A nanobody against a helical face of Propionivibrio hemerythrin

A tyrosine projected from one helix of the target, hemerythrin from Propionivibrio, beside a small hydrophobic patch bordered by charged side chains. In the starting model, the nanobody's framework, CDR2 and CDR3 all met at this residue.

Target sequence: MDSDSVRPYVWRTDFELGIPLIDDQHRVLVKMINEAHHRLNGDPSAAEVSEIVNGLLSYADYHFETEERYAVEYGYDRAHGVAYAEHISEHRAFARDVADVARRLAAGERVETPALLTYLRRWLTDHILELDRRIGDFAGALD

Starting nanobody: DVQLVESGGGLVQPGGSLRLSCAASESTISDLALAWYRQGPGEQRELVAVISSNGSLFYADSVKGRFTISRDNAKNMVYLLMSNLRPEDTAVYYCNRLLYVPWGQGTQVTVSS

Predicted starting complex, target first:
């Protein structure tokens, strides 16, 4: 019984940080993971999996740049330097780990598609609720 | 590339604990994302736990709070500490690089009274 790999990834109200651009980008990522779930159910080719992984990585990199810029603009990096460094480390590790998957796919290797979907979904959920939440809470306290 | 060998499986009673080991050879694992997977009888293989390249930990909902993945870079080892085991945890457990397809033999865990 692998419910995470089978059912749709549902937007949750506790994902809302209160930063409109970031919240919108998070909604795009949730939508992309749902689209990946749909496309990967039907015995996908390596090329199809590679296209999906590269698209997710490209958008995630764009999103990480936005988050990092907002954190600096709010002064989060100066106020909570250790937490900011940890947040950057999480972005870099995700990008590295997913880029490794993309390279293996480009070389013709196969991946466990249900495991890929479980990993992406779990990573994003934990990242929003644990790390991004801290930025959102910090920004809200500035008012 | 990196060769990973699982060990430490066995028969255990419900509520018991077991630690699985995964030994890497030929290459260091310090910068790799590594994962434990399992496949129960008649089931598809599922992702159980991940340790990312920066050391962050992720777990499937079914094992969160009961299982702990860890890495010892000096020994080139990955572990899965399983606590409060249930019959549904019965499976062959596999250690591998995150999402990598070629699998080893795995190690059998059987939870039975």
């Amino acid at each position: 019984m692998d419910s995470d790999s089978v059912r749709p990834y549902v937007w949750r109200t506790d994902f809302e940080l209160g930063i409109p651009l970031i919240d919108d980008q998070h909604r795009v990522l949730v939508k992309m993971i749902n689209e990946a779930h749909h496309r990967l159910n039907g015995d996908p080719s390596a090329a199809e999996v590679s296209e999906i992984v590269n698209g997710l990585l490209s958008y995630a990199d764009y999103h990480f740049e936005t988050e990092e810029r907002y954190a600096v603009e709010y002064g989060y990096d100066r106020a909570h330097g250790v937490a900011y460094a940890e947040h950057i480390s999480e972005h870099r590790a995700f990008a590295r780990d997913v880029a490794d998957v993309a390279r293996r796919l480009a070389a013709g290797e196969r991946v466990e598609t249900p495991a890929l979907l479980t990993y992406l979904r779990r990573w994003l959920t934990d990242h929003i609720l644990e790390l991004d939440r801290r930025i959102g809470d910090f920004a809200g306290a500035l008012d | 590339d990196v060769q990973l060998v699982e060990s430490g499986g066995g028969l255990v009673q419900p509520g018991g604990s077991l630690r699985l080991s995964c030994a890497a050879s030929e290459s260091t694992i310090s910068d790799l994302a590594l994962a434990w997977y399992r496949q129960g009888p008649g089931e598809q293989r599922e992702l159980v736990a991940v340790i990312s390249s920066n050391g962050s930990l992720f777990y499937a909902d079914s094992v969160k709070g009961r299982f702990t993945i860890s890495r010892d870079n000096a020994k080139n080892m990955v572990y899965l500490l399983m606590s409060n085991l249930r019959p549904e945890d019965t499976a062959v457990y596999y250690c591998n690089r995150l999402l990598y397809v070629p699998w080893g033999q795995g190690t059998q865990v059987t939870v039975s009274s």

All structures and binding effects described here were computed, and experiments would be needed to confirm them. Residues were numbered sequentially along each chain, without an antibody scheme, making that tyrosine target Y119. Each trial made one swap in the best design so far.

1. S56N in the binder produced looser predicted binding than the starting design. This CDR2 serine had formed a hydrogen bond with target E90, whereas asparagine only grazed the glutamate. Although also polar, the longer side chain apparently fitted less well.

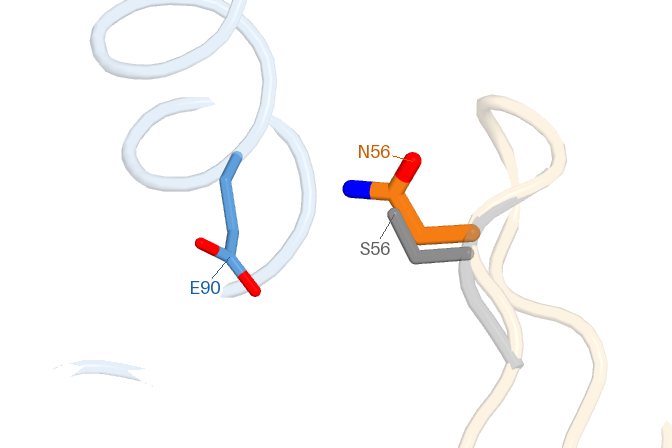
S56N beside target E90, with the old side chain in gray, the new one in orange and the target residue in blue. Dashes in these pictures mark polar contacts in a single prediction; the text counts only contacts that most of the models share.

2. When S56G was modelled, it came out behind the starting design. Glycine had no hydroxyl to offer target E90, and binder L47 also lost contact with target T118. Either loss may have contributed.

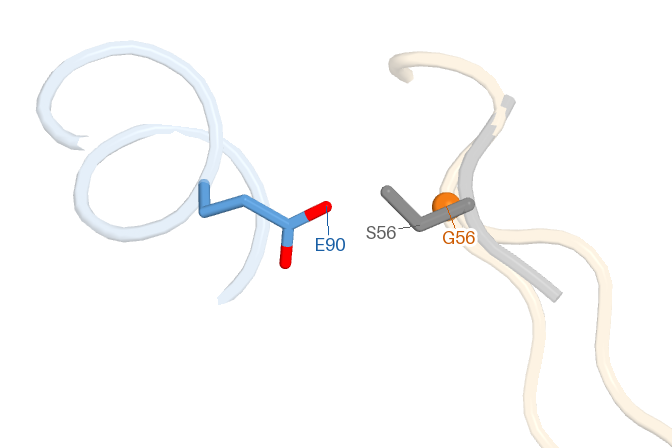
S56G beside target E90.

3. In terms of predicted binding, V50L was a step backward from the starting design. Both side chains rested against target Y119 from CDR2, so the contacts did not explain the preference for valine.

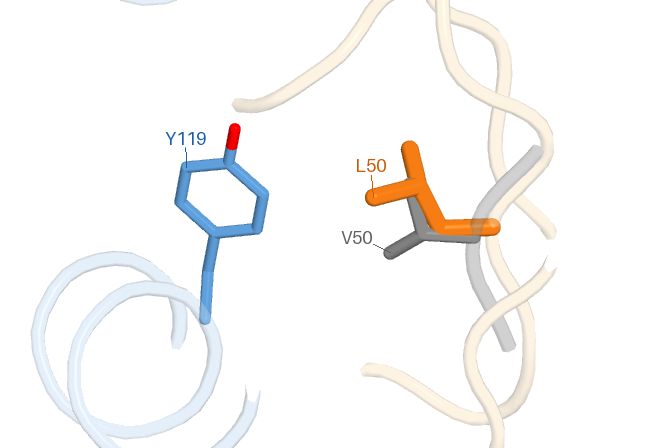
V50L with target Y119.

4. Judged against the starting design, L98N conferred greatly diminished predicted binding. This CDR3 leucine had lain against target Y119 while its backbone hydrogen-bonded to target R104. The variant could not be placed reliably, leaving its contacts unknown, but a polar amide was plausibly a poor substitute for hydrocarbon against the ring.

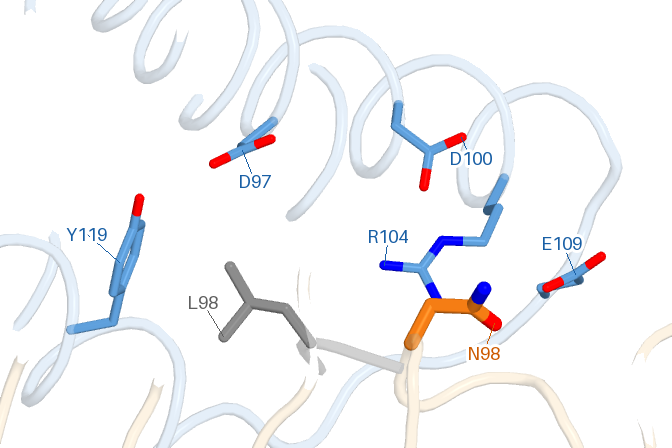
L98N laid onto the earlier design's pose, with target D97, D100, R104, E109 and Y119.

5. The F58H variant outperformed the starting design in computed binding. In CDR2, phenylalanine had touched target R122, W123 and D126. Histidine gave up R122, stayed against W123 and D126, and added a hydrogen bond to the aspartate. A compact polar ring seemed to suit this partly aromatic, partly charged surface, and F58H was carried forward.

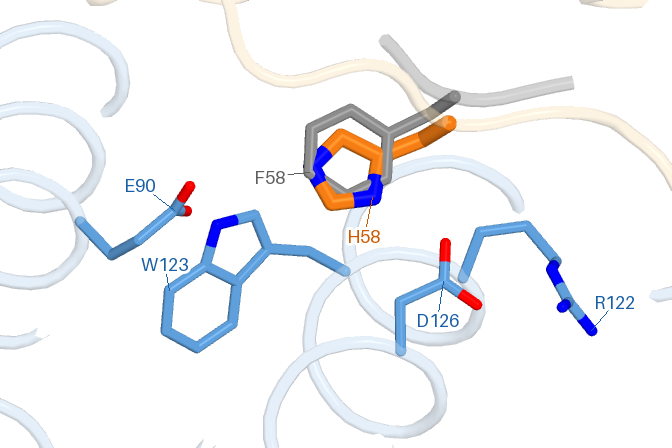
F58H among target E90, R122, W123 and D126.

6. With V101T in the binder, predicted binding went up relative to the F58H design. The CDR3 valine had leaned on target R110, whereas threonine hydrogen-bonded to that residue's backbone. The gain probably came from supplying a hydroxyl to this target loop with little change in shape. V101T was kept alongside F58H.

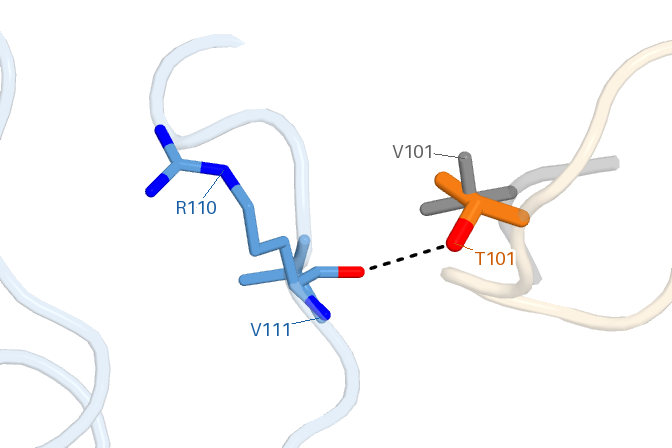
Binder V101T with target R110 and V111.

7. L57Y gave looser predicted binding than the best design so far. Both leucine and tyrosine at this CDR2 position only brushed target D126, so the contacts offered no clear cause.

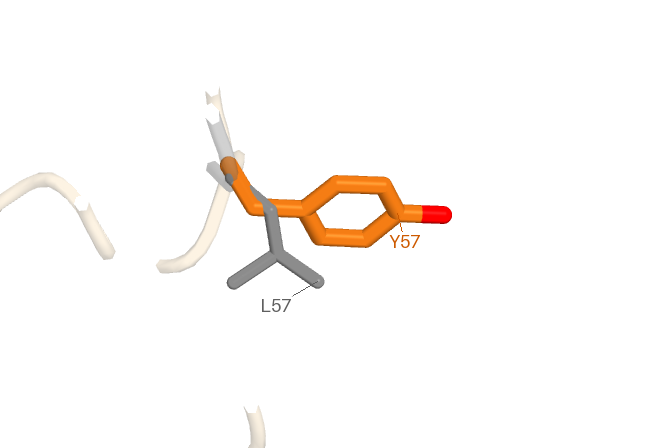
L57Y, with no target residue near enough to be drawn.

8. S53Y came out far behind the best design so far in the predictions. The CDR2 serine had hydrogen-bonded to target D97 through both side chain and backbone, whereas tyrosine lay against target A93 and R96. Elsewhere, binder D31, L47 and S52 gained polar contacts, but binder L47 left target T118, binder N54 left target A93, and binder H58 lost its bond to target D126. The bulky ring appeared to disturb much of the interface.

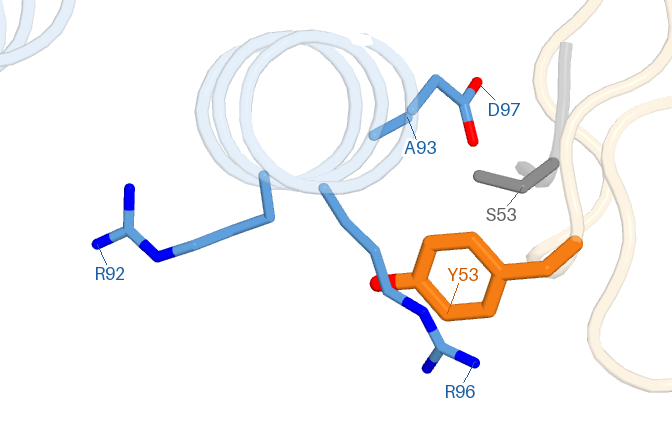
S53Y among target R92, A93, R96 and D97.

9. For computed binding, S56H was a step back from the best design so far. Histidine retained the hydrogen bond to target E90 and also pressed against that residue, so the contacts left the decline unexplained. A bond to E90 was evidently not sufficient, and serine's small size may also have mattered.

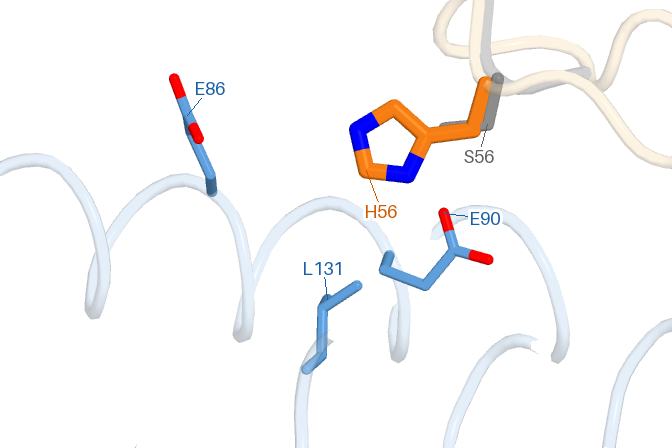
S56H with target E86, E90 and L131.

10. Set against the best design so far, L99Y greatly diminished predicted binding. This CDR3 leucine had nestled among target V101, A115 and L116, with its backbone hydrogen-bonded to target R104. No dependable arrangement emerged for the variant. Tyrosine may have been too large for the hydrophobic patch.

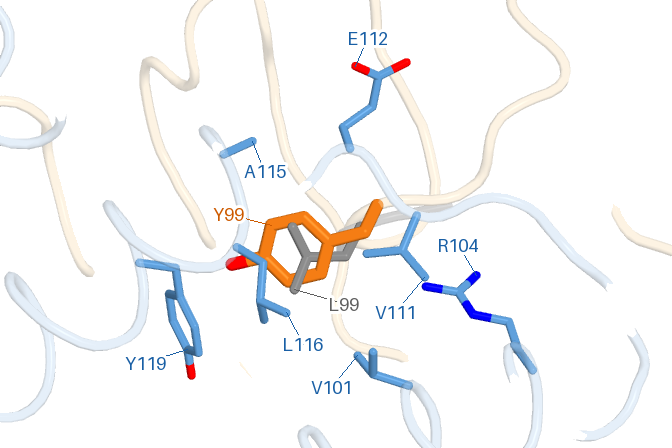
L99Y with target V101, R104, V111, E112, A115, L116 and Y119.

11. The N54S variant underperformed the best design so far in modelled binding. The CDR2 asparagine had hydrogen-bonded to the backbone and side chain of target S89 and rested on target A93. Serine made only glancing contact there, probably because it lacked the amide's reach.

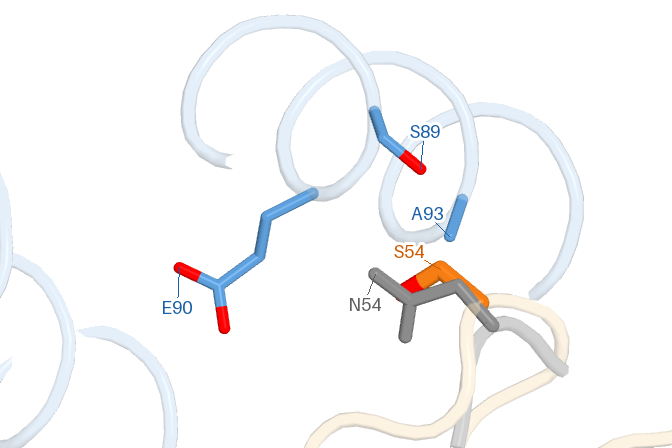
N54S near target S89, E90 and A93.

12. With H58W, predicted binding fell far below that of the best design so far. Tryptophan settled against target T118 and R122, giving up histidine's contacts with target W123 and D126, including the hydrogen bond. Binder L47 lost contact with target T118, and binder L99 its backbone bond to target R104. The larger ring apparently could not occupy histidine's place.

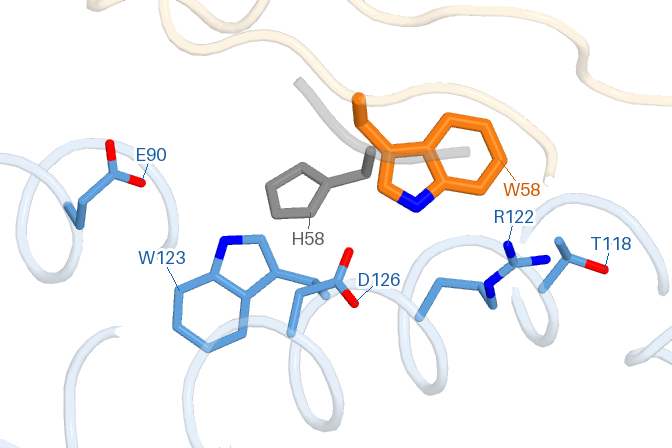
H58W among target E90, T118, R122, W123 and D126.

13. Y100K produced tighter predicted binding than the best design so far. Lysine preserved this CDR3 position's contact with target R104 and added a salt bridge to target E109. Its long chain could plausibly lie along the arginine while delivering a positive charge to the glutamate. Y100K joined F58H and V101T.

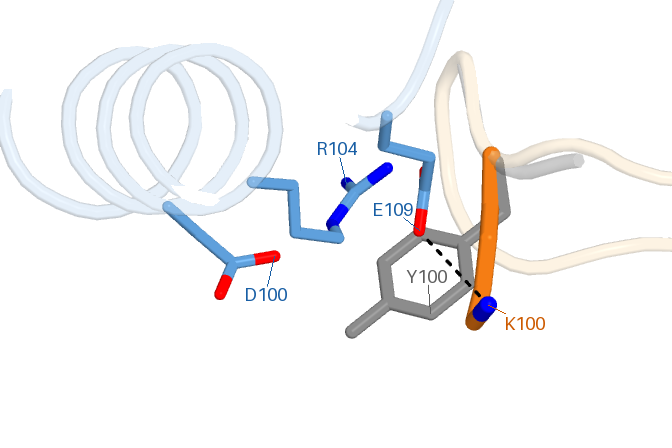
Y100K with target D100, R104 and E109.

14. When modelled, L99F finished far behind the best design so far. Phenylalanine still touched target V101, A115 and L116 and also reached Y119, but its backbone bonded to target E112 instead of R104. Binder R45 lost its salt bridge to E112, while binder L47 exchanged contact with target T118 for a backbone bond to target R122. Accommodating the ring seemed to cost more than its extra packing returned.

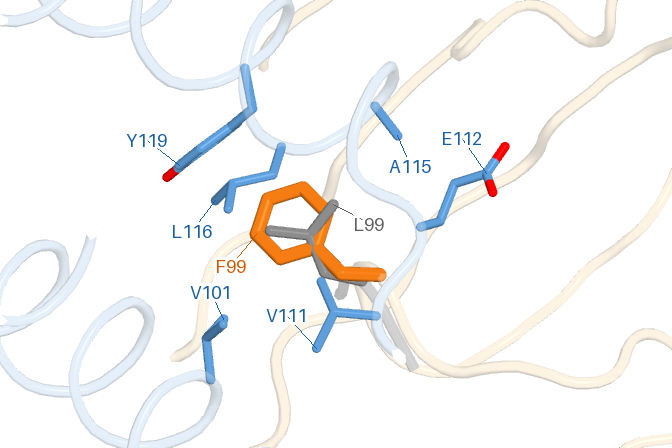
L99F among target V101, V111, E112, A115, L116 and Y119.

15. In predicted binding, L99W was a large step backward from the best design so far. Tryptophan likewise covered the patch and reached target Y119, but the backbone bond to target R104 disappeared. So did binder K100's salt bridge to target E109 and binder R45's packing against target E112. With tyrosine and phenylalanine, this suggested that the patch tolerated aromatic bulk poorly.

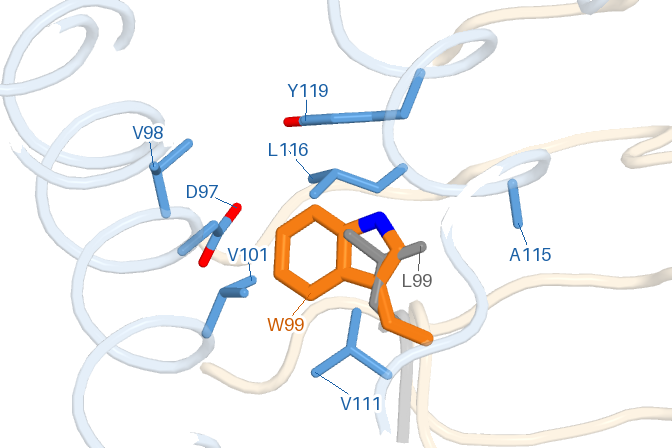
L99W among target D97, V98, V101, V111, A115, L116 and Y119.

16. Judged against the best design so far, A33P conferred essentially no change in predicted binding. Proline touched target D97 from CDR1, as alanine had, and the swap was not retained.

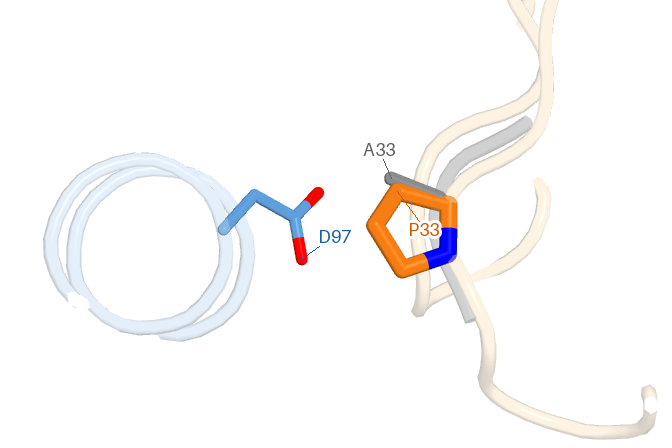
A33P beside target D97.

17. The N54D variant fell far short of the best design so far in computed binding. Aspartate lost asparagine's hold on target S89 and A93 and found no stable partner. The nanobody shifted, with its Y37, L47 and S56 losing their interactions with target A115, T118 and E90, respectively. Removal of the amide's hydrogen-bond donor, together with a new negative charge near E90, was a likely cause.

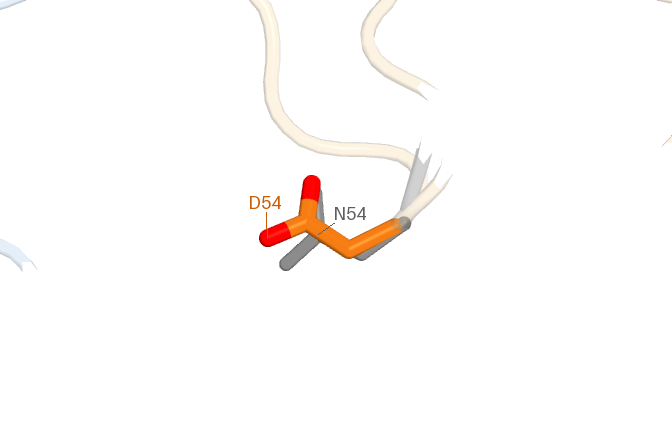
N54D with the old binder laid onto the new pose and no target residue near enough to be drawn.

18. With S53L, predicted binding went down relative to the best design so far. Leucine rested against target R96 and D97, where serine had by now formed hydrogen bonds with both. Binder Y59 lost its backbone bond to target R122 and binder D61 its salt bridge to target R7, although binder K64 no longer sat near the like charge of R122. As with tyrosine, packing seemed a poor replacement for serine's bonds.

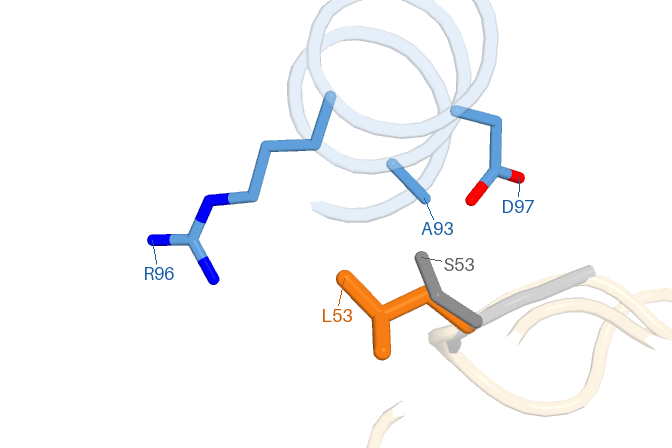
S53L with target A93, R96 and D97.

The best design overall combined F58H, Y100K and V101T. It was predicted to bind far better than the start, and its interface was modelled with confidence.

Final nanobody: DVQLVESGGGLVQPGGSLRLSCAASESTISDLALAWYRQGPGEQRELVAVISSNGSLHYADSVKGRFTISRDNAKNMVYLLMSNLRPEDTAVYYCNRLLKTPWGQGTQVTVSS

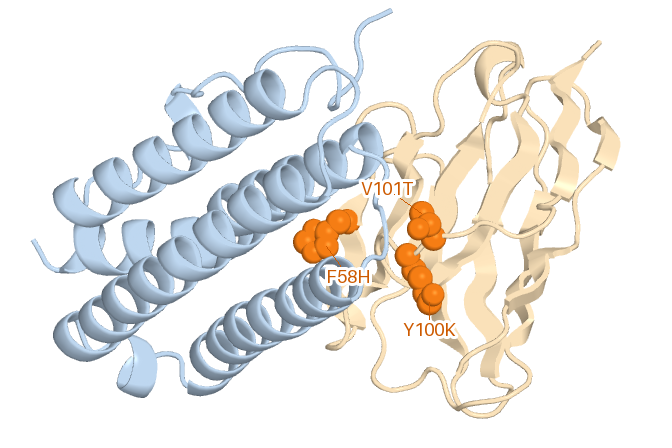
The final complex, with the target in pale blue, the binder in pale orange and the side chains changed by F58H, Y100K and V101T as orange spheres.

At the centre of this site, the predictions favored moderately sized aliphatic side chains: binder V50 and L98 against target Y119, and binder L99 on target V101, A115 and L116. Around them, they favored compact polar groups in CDR2, pairing binder S53 with target R96 and D97, N54 with target S89, S56 with target E90, and H58 with target W123 and D126. Along the target loop, they favored a positive charge at binder position 100 for target E109 and a hydroxyl at 101 for the backbone of target R110. Framework contacts, including those of binder R45, L47 and W103, were never tested directly.

The predictions disfavored aromatic rings at binder position 99, added bulk at 50, 53, 57 or 58, a polar amide at 98, a shorter or negatively charged side chain at 54, and every replacement tried for S56. The swaps they rewarded each added a polar contact at a position that already touched the target.